Designing an antibody Fv against a Spiroplasma PTS EIIB protein

The target is a PTS EIIB type-3 domain-containing protein from Spiroplasma, and the sequence used here may be a single domain of it. EIIB domains belong to the bacterial phosphotransferase system, which couples sugar uptake to phosphorylation.

Target sequence: MKKICLVCSAGISTKTIVEKINNVLVQDNKEWKFEAVTVNNLNINDYDIVLLTPQVEYLKNKIIGMLPENKDIKVEVLPSNLYVKNDANSIIDFTANI

The binder is an antibody Fv, and it starts as: VH: EVQLVESGGGLIQPGGSLRLSCAASGLSVGDNHMSWVRQAPGKGLEWVSVIMILGVPSYADSVKGRFTISRDNSKNTLYLQMNSLRAEDTAVYYCARLGNGLDSWGQGTLVTVSS VL: DIQMTQSPSSLSASVGDRVTITCQASQDVNNLLNWYQQKPGKAPKLLIYDASKLHTGVPSRFSGSGSGTDFTFTISSLQPEDIATYYCQQDLIIPFTFGQGTRLEIK

Predicted structure:
């Protein structure tokens, strides 16, 4: 089971899109799970992929600096157009190509 | 070599509107996170707004719905549109780059909201 | 919102003194805590970012420490040009709140 977090800031709701994504993943029998996480509650060791919403993009380098040396955790920023579109399949496709 | 120069401040009545500009040189406003910070006379600093490199804005609750941050990359200029101005919006307004902290600041422009 | 509380609100010290200012965050901000200096009539200037890292060109007499909720700013040997108001600011969680400031004067 690959674990992916979508990291947001206060005042941005990502729970709805994460629910949509997980429904698609179950329908497709894909062994992935997305979770909505606020930046102050992020435990980076829980995830294989960390996706940053554009609103928390400024934290990318600082989050990379928190990575454990012996884990292969990917940190990427979700493009603004995919974030605004709010489409589960587009986000899944982006995530697959990391 | 980074310069940020604010303009557009002045005296305005409550309920009025004003647009602040921040002309940048030595950096591109489209390649940096850019922020507005204000300081009421004799008071401390208050963060107002940021626009991220990817164009996503965020605001302090005190200005949300009344202020709009924007930029024009072709003019290398950051803007703050201020509507429904109140006496408590009276402040010097600074533009700044958000890097590791707010690492470049303009000189500020004074906005006075008074009847 | 994360409240940032500085102590003391003002202080006086002599040239050569060690000066300490504290900043407390109402929630854990990890190490995303900045310190700024503002001289009268001037824009603020970044001194320290990420709690302890000196911004380019900042004299080594300035230092910062702490993590989580409790942070300390230190001037190891006060100079006359250090008369200013000092602000902490967290930049982990929007809104990026400042402390109320600490006014530093020379005795």

Residues are numbered sequentially along each chain shown, without a standard antibody numbering scheme. Every structure here is modelled, and every verdict on binding is a prediction drawn from those models rather than a measurement.

The site combines a helical stretch of the target, carrying Glu57, Tyr58 and Lys62, with loops that contribute Val39, Asn40 and Pro54. In the starting model, the heavy chain covers target Pro54 and Glu57, the light chain covers target Val39, Asn40 and Lys62, and both meet at target Tyr58. Each round makes one or two swaps in the incumbent, the best design so far, and compares the result with it.

Round 1. The swap is heavy-chain M52Y, in CDR-H2, where methionine lies against target Tyr58. Carrying M52Y, the binder is predicted to bind worse than the incumbent, so methionine stays. The variant cannot be placed reliably on the target, which leaves its contacts unknown. One possibility is that a flexible methionine adapts to the target's ring in a way that a broad, rigid tyrosine cannot.

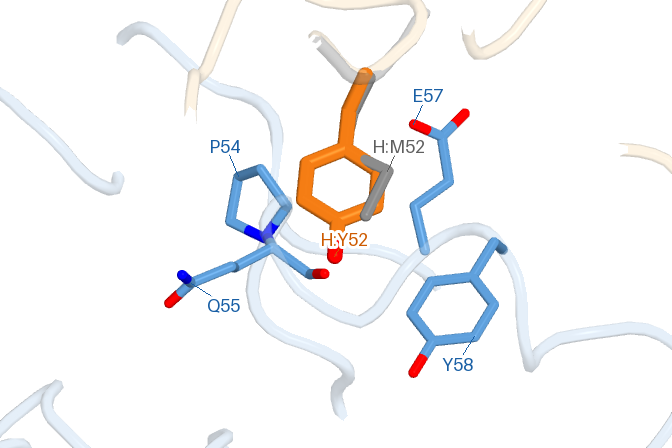
Heavy-chain M52Y is laid onto the incumbent's pose, with the old side chain in gray, the new one in orange, and target Pro54, Gln55, Glu57 and Tyr58 in blue. Only one of the repeated predictions is pictured each time, with dashes for its possible hydrogen bonds; some don't hold up in repeat predictions, and the text doesn't count them.

Round 2. Light-chain L32E puts an acid in CDR-L1, replacing a leucine that rests against target Lys62. If L32E goes ahead, the incumbent is expected to remain the better binder, so the swap is dropped. No dependable pose emerges to show a new salt bridge. Lysine has a long hydrocarbon stem that leucine can cover, and light-chain Asp50 and Asp91 already pair with its charge, so another acid may simply crowd them.

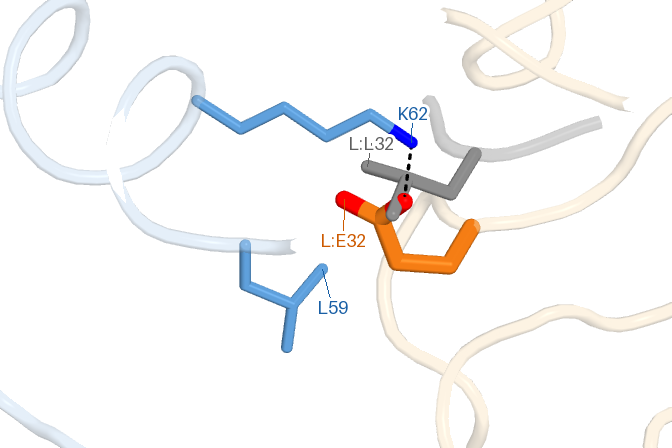
Light-chain L32E is shown with target Leu59 and Lys62.

Round 3. Heavy-chain N100Q lengthens a CDR-H3 asparagine that only grazes target Lys62. After N100Q, the binder is predicted to hold the target more loosely than the incumbent does, and asparagine is retained. The variant's placement is uncertain, and so faint an original contact does not explain the loss.

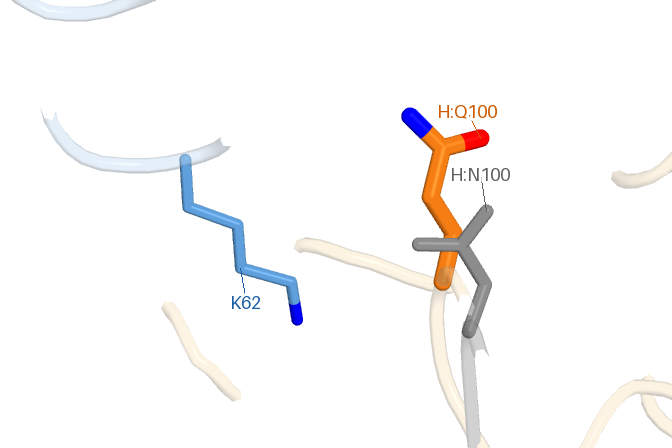
Heavy-chain N100Q is shown with target Lys62.

Round 4. Heavy-chain L54W brings the largest aromatic side chain into CDR-H2, where leucine leans on target Glu57. Our model estimates that L54W diminishes binding, and the incumbent stands. Without a trustworthy pose we can only infer a cause: the flat, bulky indole may fit poorly in a space that accommodates leucine.

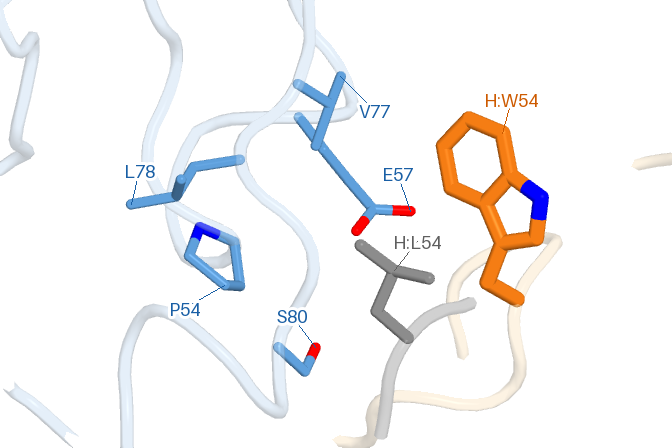
Heavy-chain L54W is shown with target Pro54, Glu57, Val77, Leu78 and Ser80.

Round 5. Heavy-chain L54F replaces the same leucine, still against target Glu57, with phenylalanine. The short version for L54F: likely worse binding, by prediction, so leucine stays. Again the new contacts cannot be assigned. Since both ring sizes lose, shape may matter more here than the amount of hydrophobic surface.

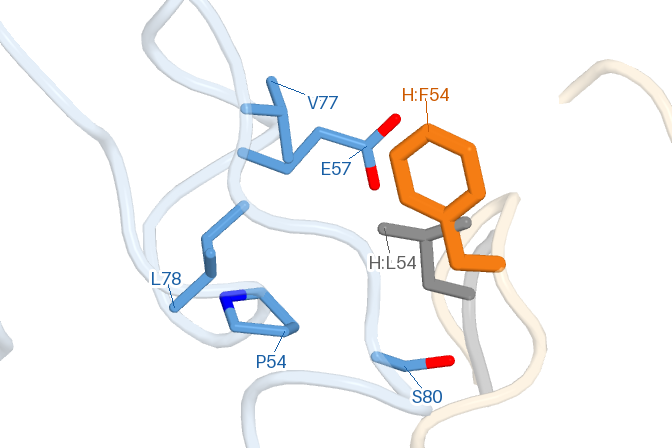
Heavy-chain L54F appears alongside target Pro54, Glu57, Val77, Leu78 and Ser80.

Round 6. Light-chain I94S puts a small polar residue in CDR-L3, where isoleucine brushes target Ser9, Gln55 and Tyr58. I94S is predicted to weaken binding to the target and is set aside. The model finds no convincing arrangement for this complex. Isoleucine may fill space or support the loop in a way that serine cannot, even though its direct contacts are light.

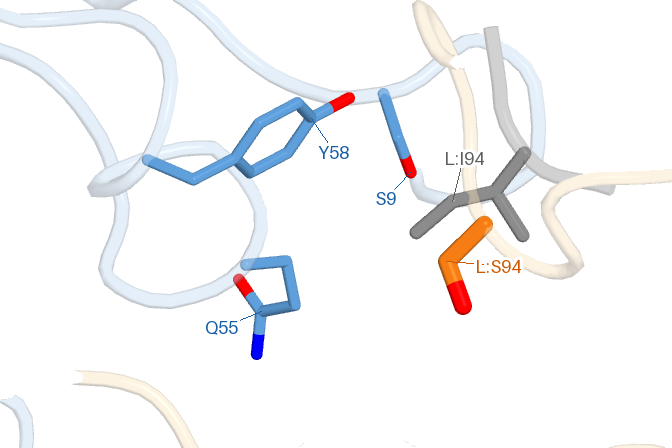
Light-chain I94S is shown with target Ser9, Gln55 and Tyr58.

Round 7. Heavy-chain M52F returns to the methionine beside target Tyr58. Carrying M52F, the binder is expected to bind worse than the incumbent, which is kept. The pose is unresolved, but the comparison with round 1 is useful. Phenylalanine is tyrosine without the hydroxyl, so the ring they share is the likelier source of trouble.

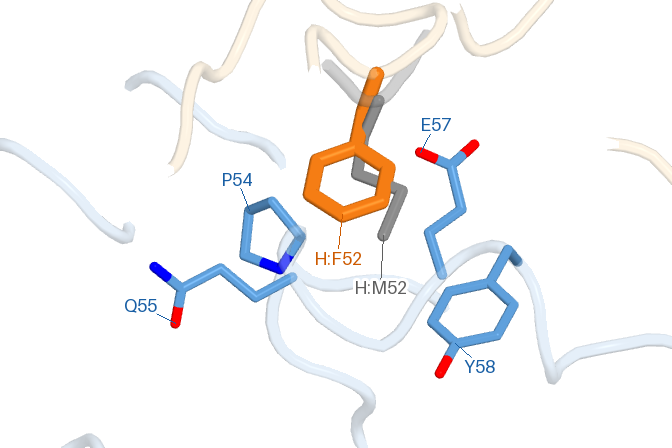
Heavy-chain M52F is shown with target Pro54, Gln55, Glu57 and Tyr58.

Round 8. Light-chain L32N and L92Q turn two leucines into amides. Light-chain Leu32 touches target Lys62, while light-chain Leu92, in CDR-L3, sits against target Val39 and Asn40 and has a backbone hydrogen bond with target Tyr58. If the pair goes ahead, the incumbent is predicted to be the better binder, so neither is adopted. No reliable contacts are available for the variant. Lost nonpolar packing is a plausible cause, consistent with round 2, but we cannot divide the blame between the swaps.

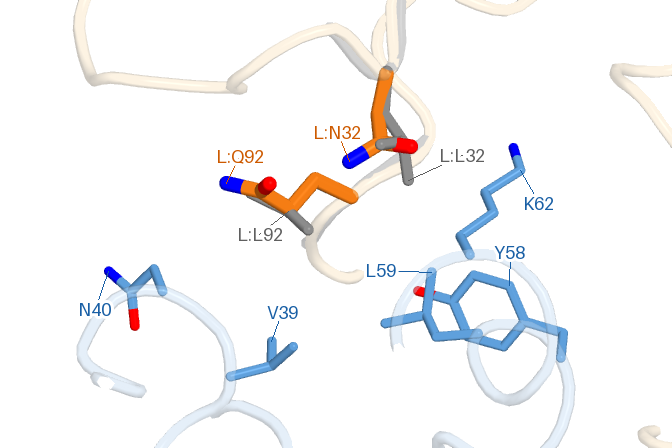
Light-chain L92Q and L32N are laid onto the incumbent's pose near target Val39, Asn40, Tyr58, Leu59 and Lys62.

Round 9. Light-chain D91V puts valine in place of a CDR-L3 aspartate that forms a salt bridge with target Lys62. After D91V, the binder's computed hold on the target is looser than the incumbent's, and aspartate remains. The bound geometry is uncertain. Valine cannot pair with a charge, which may account for the loss, although its branched, nonpolar side chain could also disturb the loop.

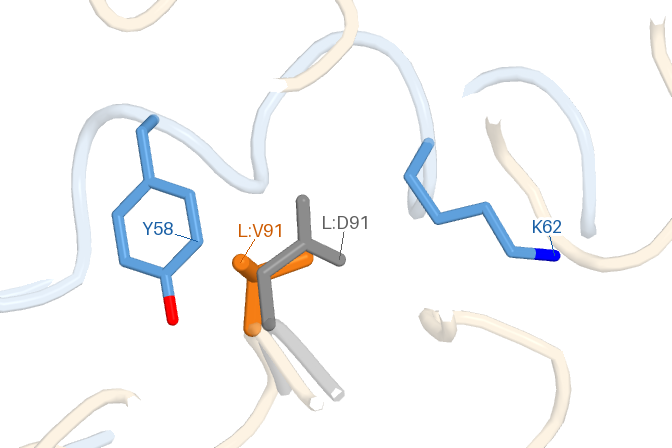
Light-chain D91V is shown with target Tyr58 and Lys62.

Round 10. Heavy-chain L98Y, in CDR-H3, comes with light-chain F96L, in CDR-L3. Both original residues press against target Tyr58, so the pair in effect moves an aromatic ring from one chain to the other. Our model estimates that the pair diminishes binding, and both swaps are discarded. It offers no firm pose. The redistributed bulk may spoil the fit around target Tyr58, but either swap could be responsible.

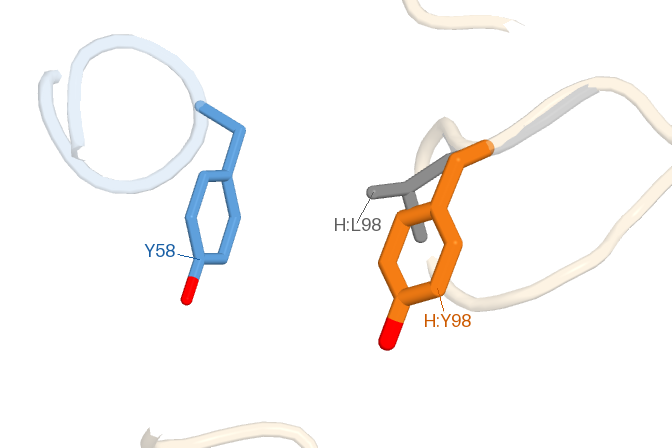
Heavy-chain L98Y is laid onto the incumbent's pose beside target Tyr58.

Round 11. Light-chain N30I replaces a CDR-L1 asparagine that just reaches target Met66, and light-chain F96N replaces the phenylalanine against target Tyr58. The short version for this pair: much better predicted binding, and the variant becomes the incumbent. Light-chain Ile30 now lies against target Met66, a good match of nonpolar side chains, and light-chain Asn96 hydrogen-bonds to target Tyr58. Elsewhere, target Glu57 gains packing from heavy-chain Met52 and a backbone hydrogen bond with heavy-chain Leu54, while light-chain Gln27 hydrogen-bonds to target Asn40. Tyrosine is polar as well as aromatic, so a small amide can be a suitable partner. Gains on both chains suggest that the whole Fv settles more closely, though neither swap can take the credit alone.

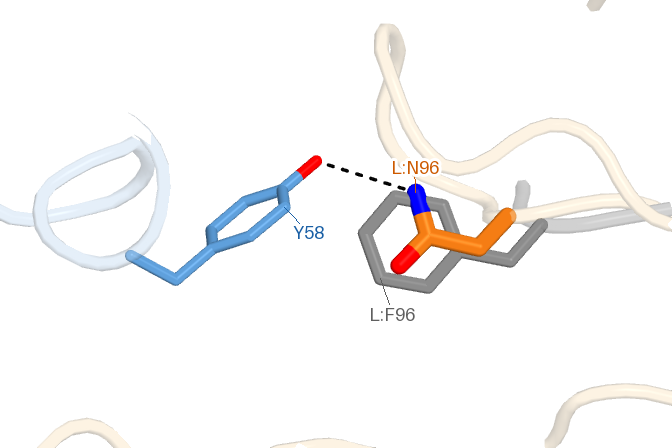
Light-chain F96N is shown with target Tyr58.

Round 12. Light-chain L92I exchanges leucine for its isomer. The leucine touches target Val39 and Asn40 and has a backbone hydrogen bond with target Tyr58. L92I is predicted to strengthen binding to the target and is carried forward. Isoleucine keeps the packing without that hydrogen bond, and light-chain Asp28 gains a backbone hydrogen bond with target Asn40. The salt bridge from light-chain Asp91 to target Lys62 disappears, as do the incumbent's contacts of heavy-chain Val56 with target Gln55 and light-chain Ile93 with target Ala10. These exchanges do not clearly explain the gain. Branching nearer the backbone may seat the loop more favorably.

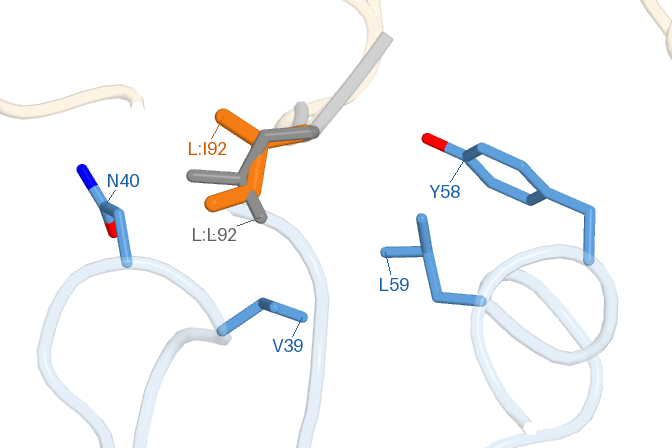
Light-chain L92I is shown with target Val39, Asn40, Tyr58 and Leu59.

Round 13. Heavy-chain V56Y enlarges a CDR-H2 valine that touches target Pro54. Carrying V56Y, the binder is predicted to bind better than the incumbent and takes its place. The tyrosine spans target Pro54, Gln55 and Tyr83, and heavy-chain Leu54 picks up contact with target Val77. Proline and tyrosine both offer good surfaces for an aromatic ring. This position probably has room for one, whereas heavy-chain positions 52 and 54 appear not to, at least in the starting design.

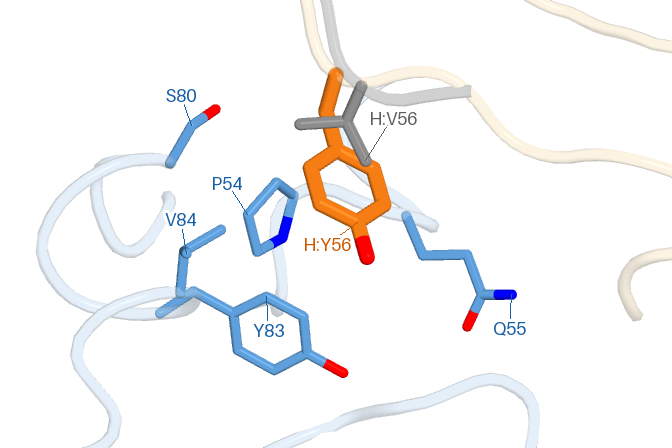
Heavy-chain V56Y is shown with target Pro54, Gln55, Ser80, Tyr83 and Val84.

Round 14. Heavy-chain H33E replaces a CDR-H1 histidine lying against target Glu57 and Tyr58, and light-chain N96L replaces the asparagine hydrogen-bonded to target Tyr58. If these swaps go ahead, the incumbent is expected to be by far the better binder, so both are rejected. Heavy-chain Glu33 still touches target Tyr58 but brings its negative charge close to target Glu57. Light-chain Leu96 hardly reaches target Tyr58, and heavy-chain Leu54 loses target Val77. Charge repulsion and the missing hydrogen bond are both plausible causes, and this round cannot separate them.

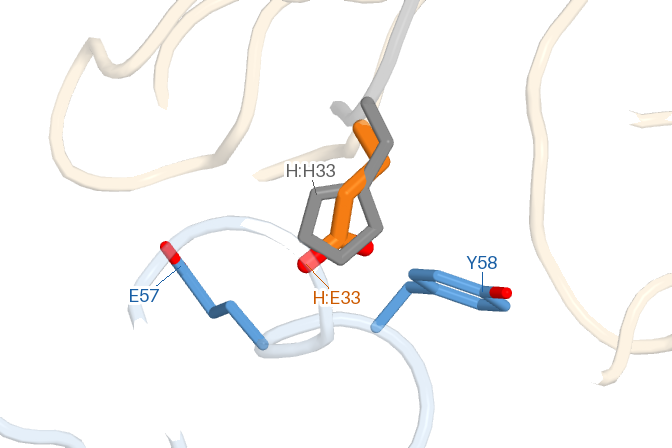
Heavy-chain H33E is shown with target Glu57 and Tyr58.

Round 15. Light-chain D91N exchanges aspartate for a neutral amide of similar shape. In the incumbent, this residue has a backbone hydrogen bond with target Tyr58. After D91N, the binder is predicted to hold on far more loosely than the incumbent does, so aspartate stays. The variant has no credible pose, and the incumbent's contacts do not explain so large a drop, since the salt bridge is already gone. Together with D91V, the result suggests that the carboxylate itself matters, perhaps by organizing the loop or attracting target Lys62 from farther away.

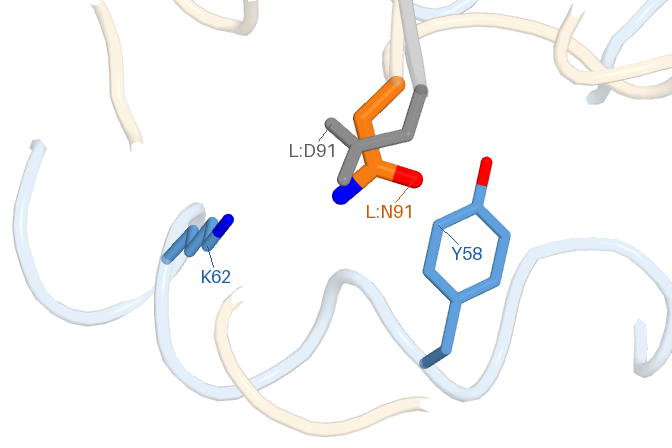
Light-chain D91N is laid onto the incumbent's pose near target Tyr58 and Lys62.

The best design overall is the one from round 13, carrying light-chain N30I, L92I and F96N with heavy-chain V56Y. It is predicted to bind far better than the starting design, and its interface is modelled with confidence.

Final sequence: VH: EVQLVESGGGLIQPGGSLRLSCAASGLSVGDNHMSWVRQAPGKGLEWVSVIMILGYPSYADSVKGRFTISRDNSKNTLYLQMNSLRAEDTAVYYCARLGNGLDSWGQGTLVTVSS VL: DIQMTQSPSSLSASVGDRVTITCQASQDVINLLNWYQQKPGKAPKLLIYDASKLHTGVPSRFSGSGSGTDFTFTISSLQPEDIATYYCQQDIIIPNTFGQGTRLEIK

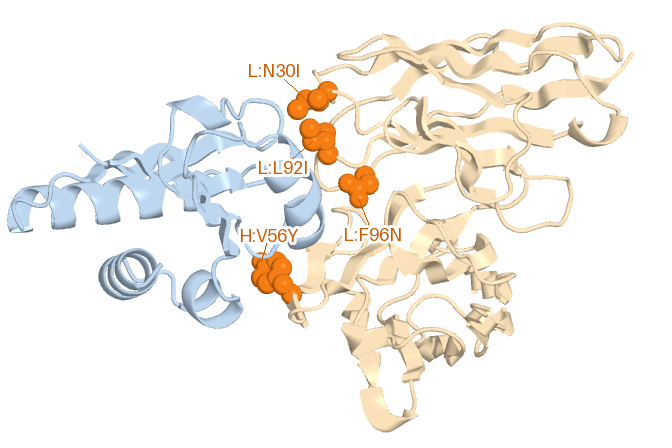
The whole final complex is shown with the target in pale blue, the binder in pale orange, and the side chains that differ from the start as orange spheres.

What does this target want from a binder? Around target Tyr58, the predictions favor close packing combined with polar partners. Heavy-chain His33, Met52 and Leu98 and light-chain Ile94 supply the packing, light-chain Asn96 supplies a hydrogen bond, and light-chain Asp91 adds a backbone hydrogen bond. Light-chain Asn96 and Ile30 are supported only as a pair, although Ile30 is not among the final model's main contacts.

On the flanks, the predictions favor tyrosine at heavy-chain 56, reaching target Pro54, Gln55 and Tyr83, and leucine at heavy-chain 54, against target Glu57 and Val77. Isoleucines at light-chain 92 to 94 cover the target loops bearing Ser9, Val39 and Asn40, with light-chain Asp28 making a backbone hydrogen bond to that asparagine. Target Lys62 is met by nonpolar light-chain Leu32 and acidic light-chain Asp50.

The predictions argue against aromatic rings at heavy-chain 52 and 54, glutamine at heavy-chain 100, the polar replacements tried at light-chain 32 and 94, and giving up the aspartate at light-chain 91. On the weaker evidence of paired swaps, they also disfavor an acid at heavy-chain 33 beside target Glu57, tyrosine at heavy-chain 98, glutamine at light-chain 92 and leucine at light-chain 96.